User: The target is a type II toxin-antitoxin system RelE/ParE family toxin from Pseudomonadota.

Target sequence: MPNLTFTERAQADMLQAWLYIADENLAAADGVLAAIERDAGALLLQPLMGRTRPELGRLVRSWPTSTPYILYYVSEKAGITVLRVLHHARDVRLASFDQ

Starting binder: DKLKRFKEFQEEFAELMEEFWDRFDKSEYNDDSGDEYENMKEFFNANDDLKEKFEKFAEEVAEEVNIEVEELYEHAQKYGFPETLVEFINKIGQ

This is the structural model for those sequences.
Amino acid sequence: MPNLTFTERAQADMLQAWLYIADENLAAADGVLAAIERDAGALLLQPLMGRTRPELGRLVRSWPTSTPYILYYVSEKAGITVLRVLHHARDVRLASFDQ
Amino acid sequence: DKLKRFKEFQEEFAELMEEFWDRFDKSEYNDDSGDEYENMKEFFNANDDLKEKFEKFAEEVAEEVNIEVEELYEHAQKYGFPETLVEFINKIGQ
């Protein structure tokens, strides 16, 4: 079965996103995480649909979710690994995409 | 068989998405200062030929899983259009 994995950094990214939104609206914060997780599930079913991002790493792809957040991931034989979950306004040149 | 049909639809979808990203990347809508998701939607709505290809593909998917295409579009309003296509394509193989 294909695997969906979030790195420690991606998990921290999701927590930071949740905390930022939950300060104003707890239900909205939960909704954003749910949408991100749903989109990650769709990527697992079609891993090559994301936009290639070779400037961030050789196998890195991105997927803009329906939220303000973008999934950055790699596609592997066994599934996908989400490397980062970053707000679309974030300067990705300053972020790490290491596994 | 169902596996062969699934792979045919999966491959066609991958080709459509590759064309979408290639054209989006070269367009004025590829704007780092904005919301990429909203820019994608604006790009898609501004390009009738690409939109028509995706709509025809959606009709083929709906026919294969024996639903009305309106049901597919209702699902897409809630969950996203490409995500919905992925979900229904997966059902072809089930």

Expert: All structures and outcomes here are computed predictions, not laboratory measurements.

User: Should I expect F24Y+E36Q+Y37V in the binder to boost binding?

Expert: No, a decline is predicted. In helix 2, E36Q trades a salt bridge with target R51 for packing on I70, while Y37V leaves the target's P64, T65 and S66 for H88. Position 24 still only grazes R51. Binder D32 gains salt bridges to target R51 and R53, apparently without compensating. The starting design remains the running best.

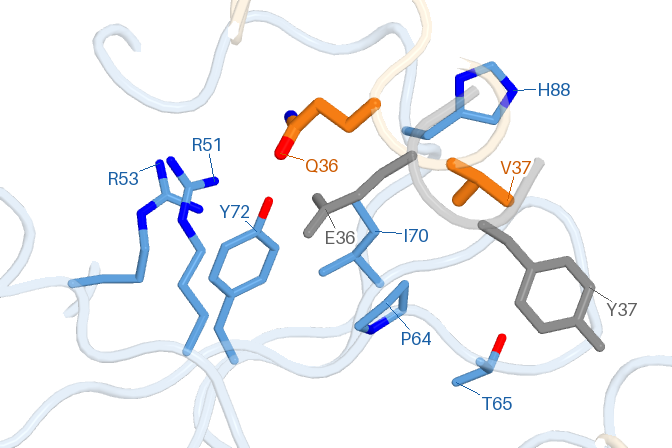
E36Q and Y37V near target R51, P64, I70 and H88, with old side chains gray, new ones orange and target residues blue. Each close-up shows one of several predicted models, with close polar atoms joined by dashes; only those that persist from model to model count as bonds in the text.

User: Indicate whether Y37R+E83Y+N90L raises, lowers or preserves binding.

Expert: It lowers predicted binding sharply. Besides replacing Y37, it removes two helix 5 side chains: E83, which hydrogen-bonds to target W63, and N90, which rests on target L45. The candidate has no reliable placement, and no single substitution can be blamed.

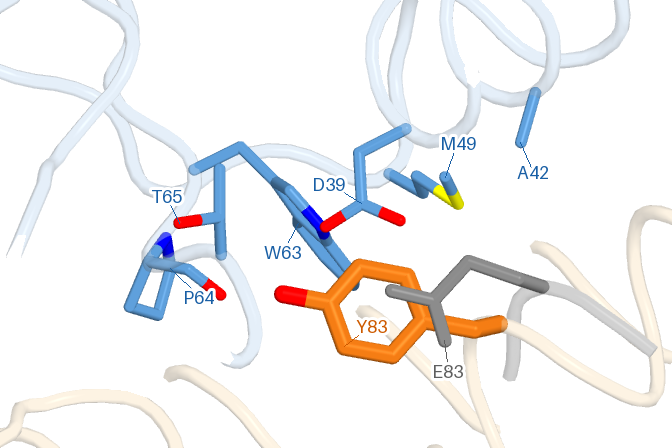
E83Y overlaid on the earlier pose, near target D39, A42 and W63.

User: Does F24Y+D25R+Y37E favour or disfavour binding?

Expert: It strongly disfavours binding in the model, and the new contacts are uncertain. D25 in helix 1 forms a salt bridge with target R51, so arginine there could turn attraction into repulsion. Losing the Y37 ring may also contribute.

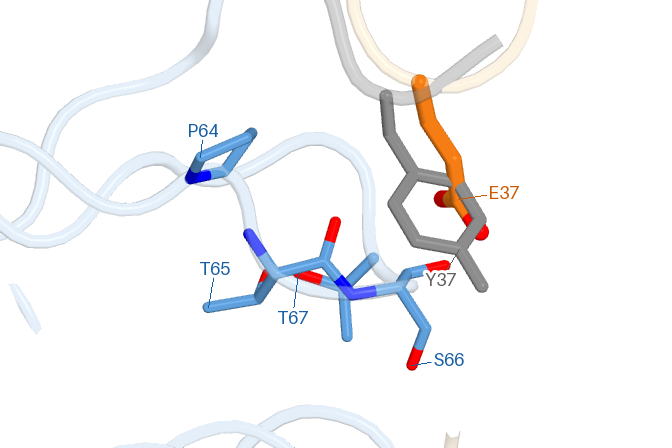
Y37E overlaid on the earlier pose, near target P64, T65 and S66.

User: How does M17Y alter the interaction?

Expert: The predicted interaction is greatly diminished, with no convincing bound arrangement. M17 in helix 1 packs against target M49 and W63, where a rigid aromatic ring may fit less easily than flexible methionine.

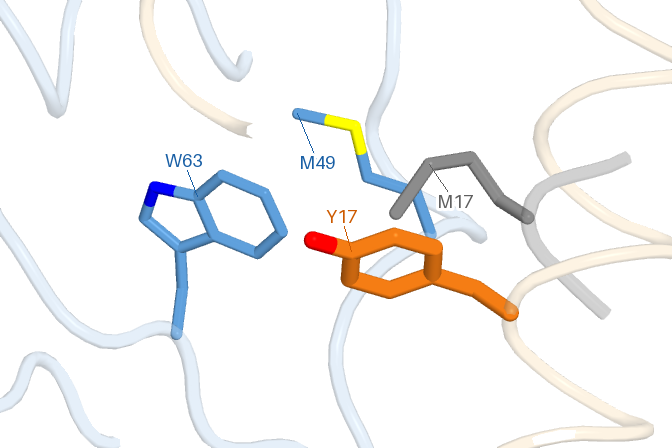
M17Y beside target M49 and W63.

User: True or false: the P82S candidate binds less tightly than the running best.

Expert: True, it is predicted to bind less tightly. Both residues touch target W63 from helix 5, but proline's nonpolar ring probably suits tryptophan better than a small polar serine does.

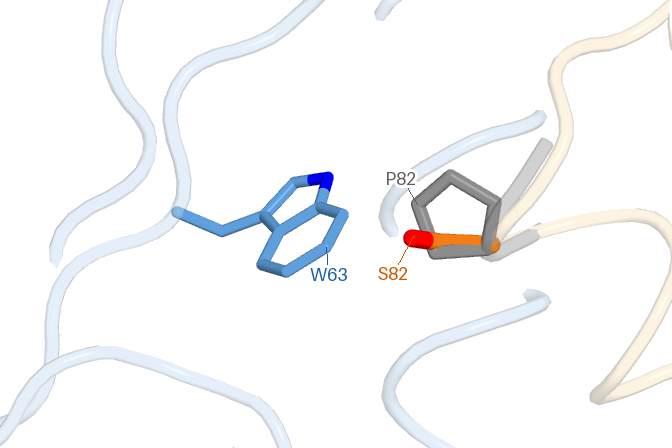
P82S beside target W63.

User: Tighter or looser binding after M17K?

Expert: Much looser, by prediction, and the binder's position becomes uncertain. Lysine is flexible but brings a charge to the hydrophobic surface of target M49 and W63. Together with M17Y, this suggests the site needs both a nonpolar character and the right shape.

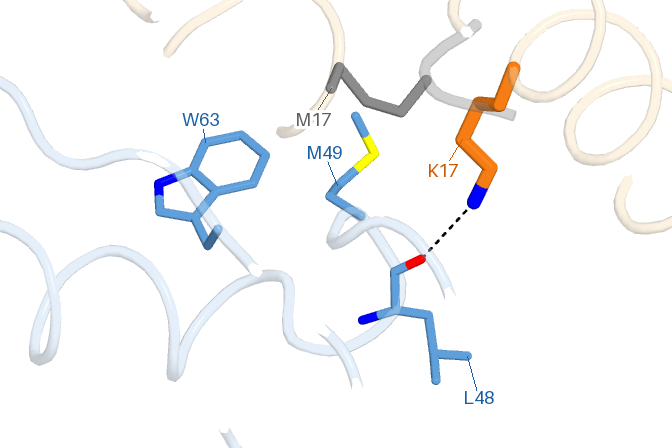
M17K near target L48, M49 and W63.

User: Should I expect E83W to boost binding?

Expert: No, expect essentially no change. Tryptophan gives up contacts with target D39 and A42 and the hydrogen bond to W63, packing on R38 instead. Relief from placing glutamate near the like-charged D39 may offset those losses. The starting design stays.

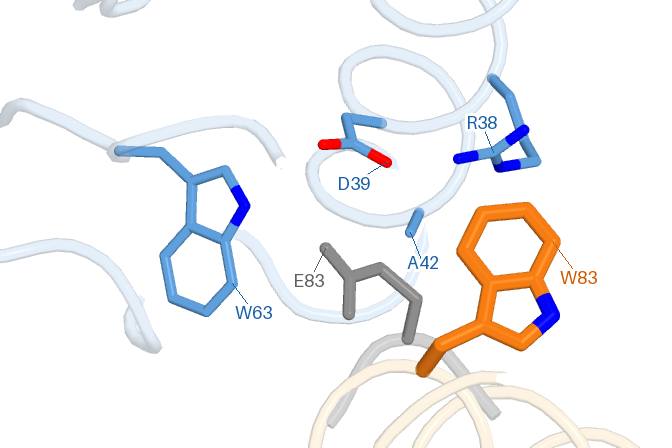
E83W near target R38, D39, A42 and W63.

User: Does E83R raise, lower or preserve binding?

Expert: It lowers predicted binding. Arginine forms no salt bridge with target D39, turning instead to T65 and S66 and hydrogen-bonding to the P64 and T65 backbone. Binder Y37 loses its contact with T65, so the two side chains may compete for this loop.

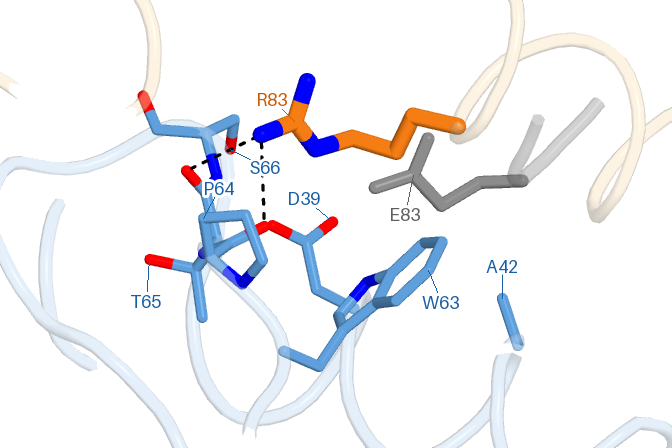
E83R near target D39, W63, P64, T65 and S66.

User: Comment on whether Y79I favours or disfavours binding.

Expert: It favours binding in the model and becomes the running best. Both residues pack on target R38 from helix 4. Compact isoleucine may fit better, though the contacts do not explain the gain. Binder Q10 loses its hydrogen bonds to target Q46, as it also does with E83W and E83R, so those bonds seem a poor guide to outcome.

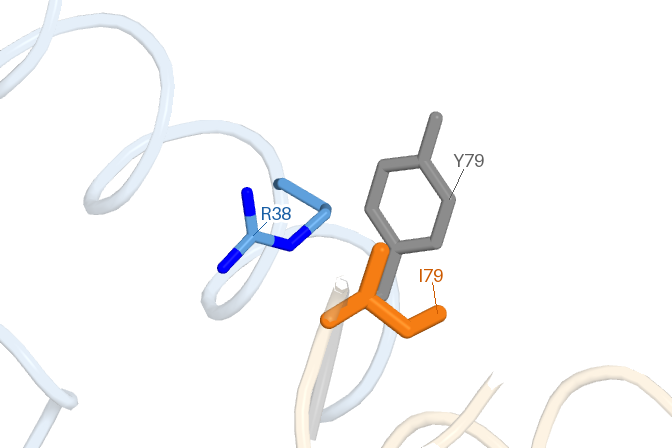
Y79I beside target R38.

User: With I79 kept, how does Q10M+Y37L+E83Q alter the interaction?

Expert: The predicted interaction is much diminished, with no dependable pose. Q10 in helix 1 now hydrogen-bonds to the backbone of target L45, which a methionine side chain cannot do as a donor. Y37 also loses its ring and E83 its charge near target D39, but their effects cannot be separated.

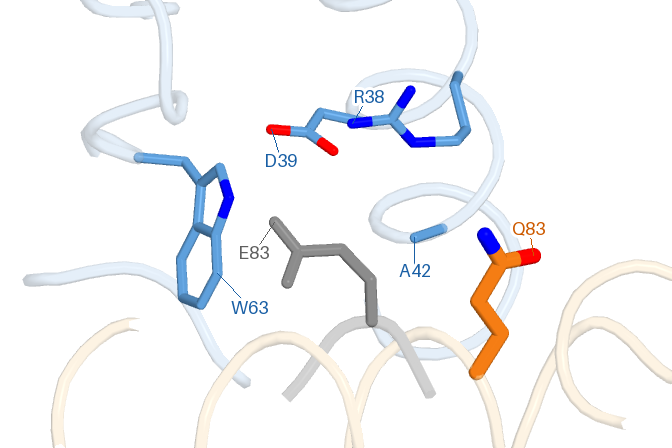
E83Q overlaid on the earlier pose, near target R38, D39, A42 and W63.

User: True or false: Y37R alone binds less tightly than the running best.

Expert: False; it is predicted to bind more tightly, and R37 is carried forward. Arginine keeps the packing on target P64, T65 and S66 and adds a hydrogen bond to the P64 backbone. The backbone of binder G34 also gains one to target H88. The earlier decline with Y37R+E83Y+N90L therefore probably involves the other substitutions.

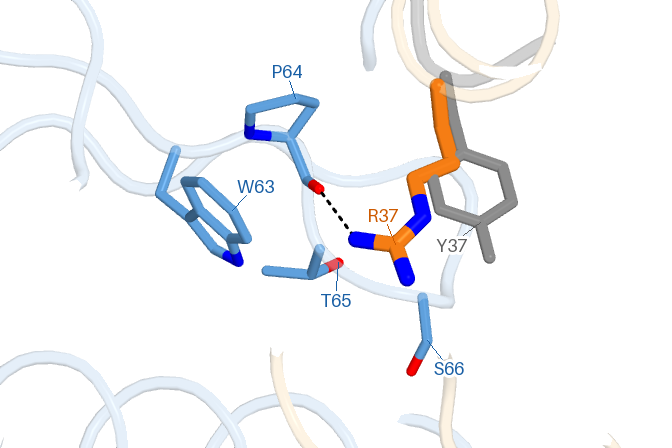
Y37R near target W63, P64, T65 and S66.

User: Tighter or looser after M17R+D25N+M40L?

Expert: Far looser, the model suggests, without settling on a placement. This puts a charge at position 17 again, removes the acid paired with target R51, and changes the helix 2 methionine lying on target P64. The outcome echoes M17K, although any of the three could contribute.

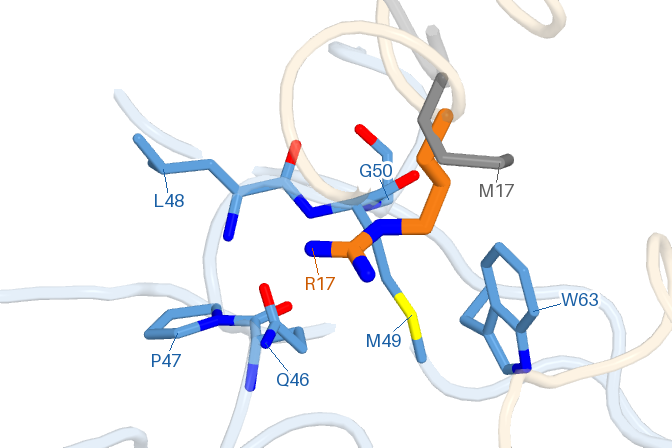
M17R overlaid on the earlier pose, near target M49 and W63.

User: Should I expect R37V to boost binding?

Expert: No, expect a steep decline. Valine only brushes target P64, and its side chain offers no hydrogen bond. The binder shifts, losing the G34 bond to target H88 and the E36 packing on P64. Reach and a polar tip both seem useful here.

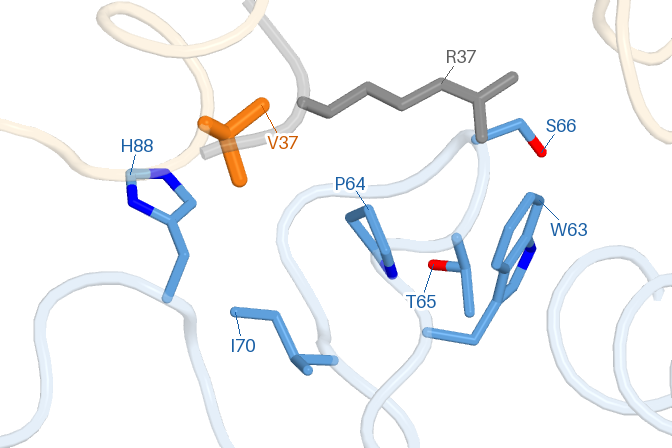
R37V near target P64, T65, S66 and H88.

User: Indicate whether D32P+D35N+F44L raises, lowers or preserves binding.

Expert: It raises predicted binding, and all three join the running best. Position 35, in a loop, still packs on target H88, while loop position 32 and helix 2 position 44 have no consistent target contact before or after. Binder Q10 swaps packing on target Q46 for a backbone hydrogen bond, and E83 regains contact with target A42. The benefit may come indirectly through the binder's shape, but no one substitution can take the credit.

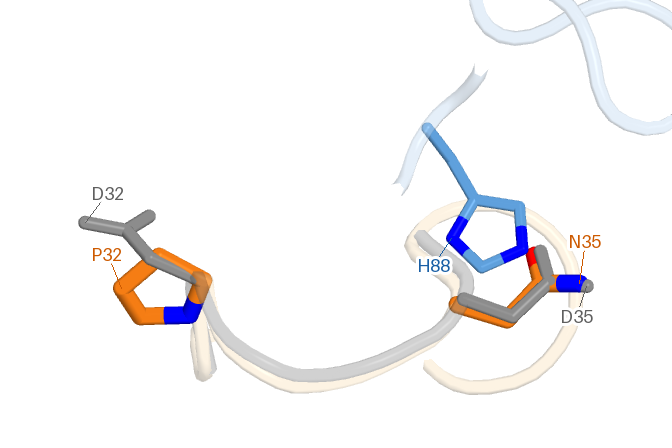
D35N and D32P, shown with target H88.

User: Does A14Q+N35T+V86M favour or disfavour binding?

Expert: It heavily disfavours predicted binding, despite new contacts. Q14 in helix 1 reaches target L48 and M49, where alanine only skimmed Q46. M86 in helix 5 exchanges target L45 for L43 and W63, and T35 stays on H88. Binder Q10 loses its bonds to target L45 and Q46, and F24 leaves R51. The larger side chains may crowd the interface.

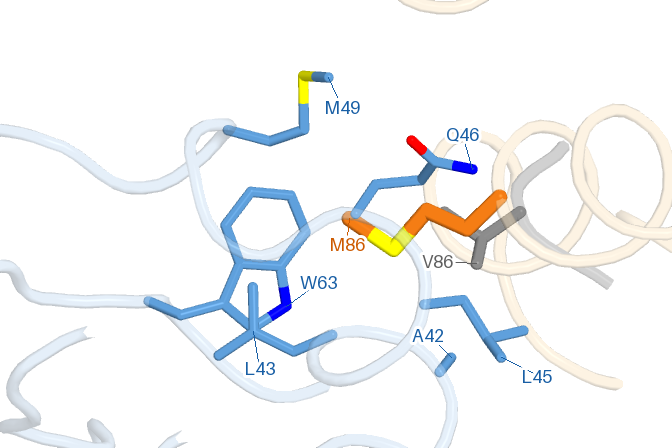
V86M near target A42, L43, L45, Q46, M49 and W63.

User: State how F24D+R37M+E83R alters the interaction.

Expert: The predicted interaction is greatly diminished. D24 replaces packing on target R51 with a salt bridge, but M37 scarcely reaches T65, and R83 takes over the hydrogen bonding to the P64 backbone. Binder M17 leaves target W63, and N30 loses its bond to R51. The decline agrees with E83R and R37V alone, leaving the effect of F24D unknown.

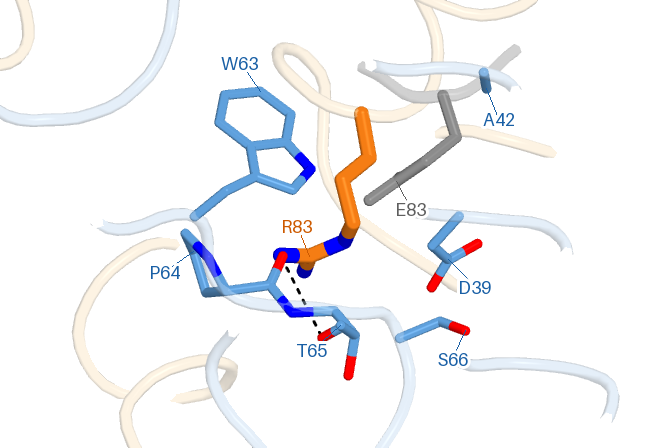
E83R near target D39, W63, P64, T65 and S66.

User: Which design is best overall, and what does this target want?

Expert: The best carries D32P+D35N+Y37R+F44L+Y79I. It is predicted to bind far better than the start, with a confidently modelled interface.

Final binder: DKLKRFKEFQEEFAELMEEFWDRFDKSEYNDPSGNERENMKEFLNANDDLKEKFEKFAEEVAEEVNIEVEELYEHAQKIGFPETLVEFINKIGQ

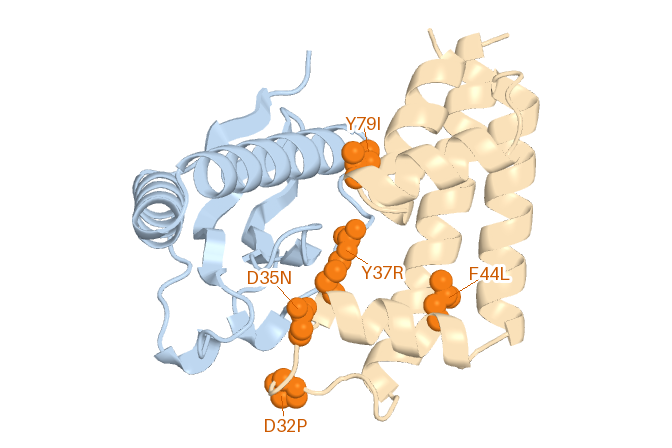
The final complex, with the target pale blue, the binder pale orange and the changed side chains as orange spheres.

The predictions favour nonpolar packing around target M49 and W63, supplied by binder F13, M17, W21, P82 and V86. Methionine at 17 and proline at 82 beat every replacement tried. Target R51 is met by acidic D25 and E36, a hydrogen bond from N30, and packing from W21 and F24, though none of these is tested alone.

Against the target loop around P64, position 37 does best with arginine, a long side chain that both packs and donates a hydrogen bond. Against target R38, isoleucine at 79 is preferred to tyrosine. Position 83 accepts glutamate or tryptophan.

The predictions argue against tyrosine or positive charge at 17, valine at 37, serine at 82 and arginine at 83. More tentatively, from combined substitutions, they discourage removing the acids facing target R51 or enlarging positions 14 and 86.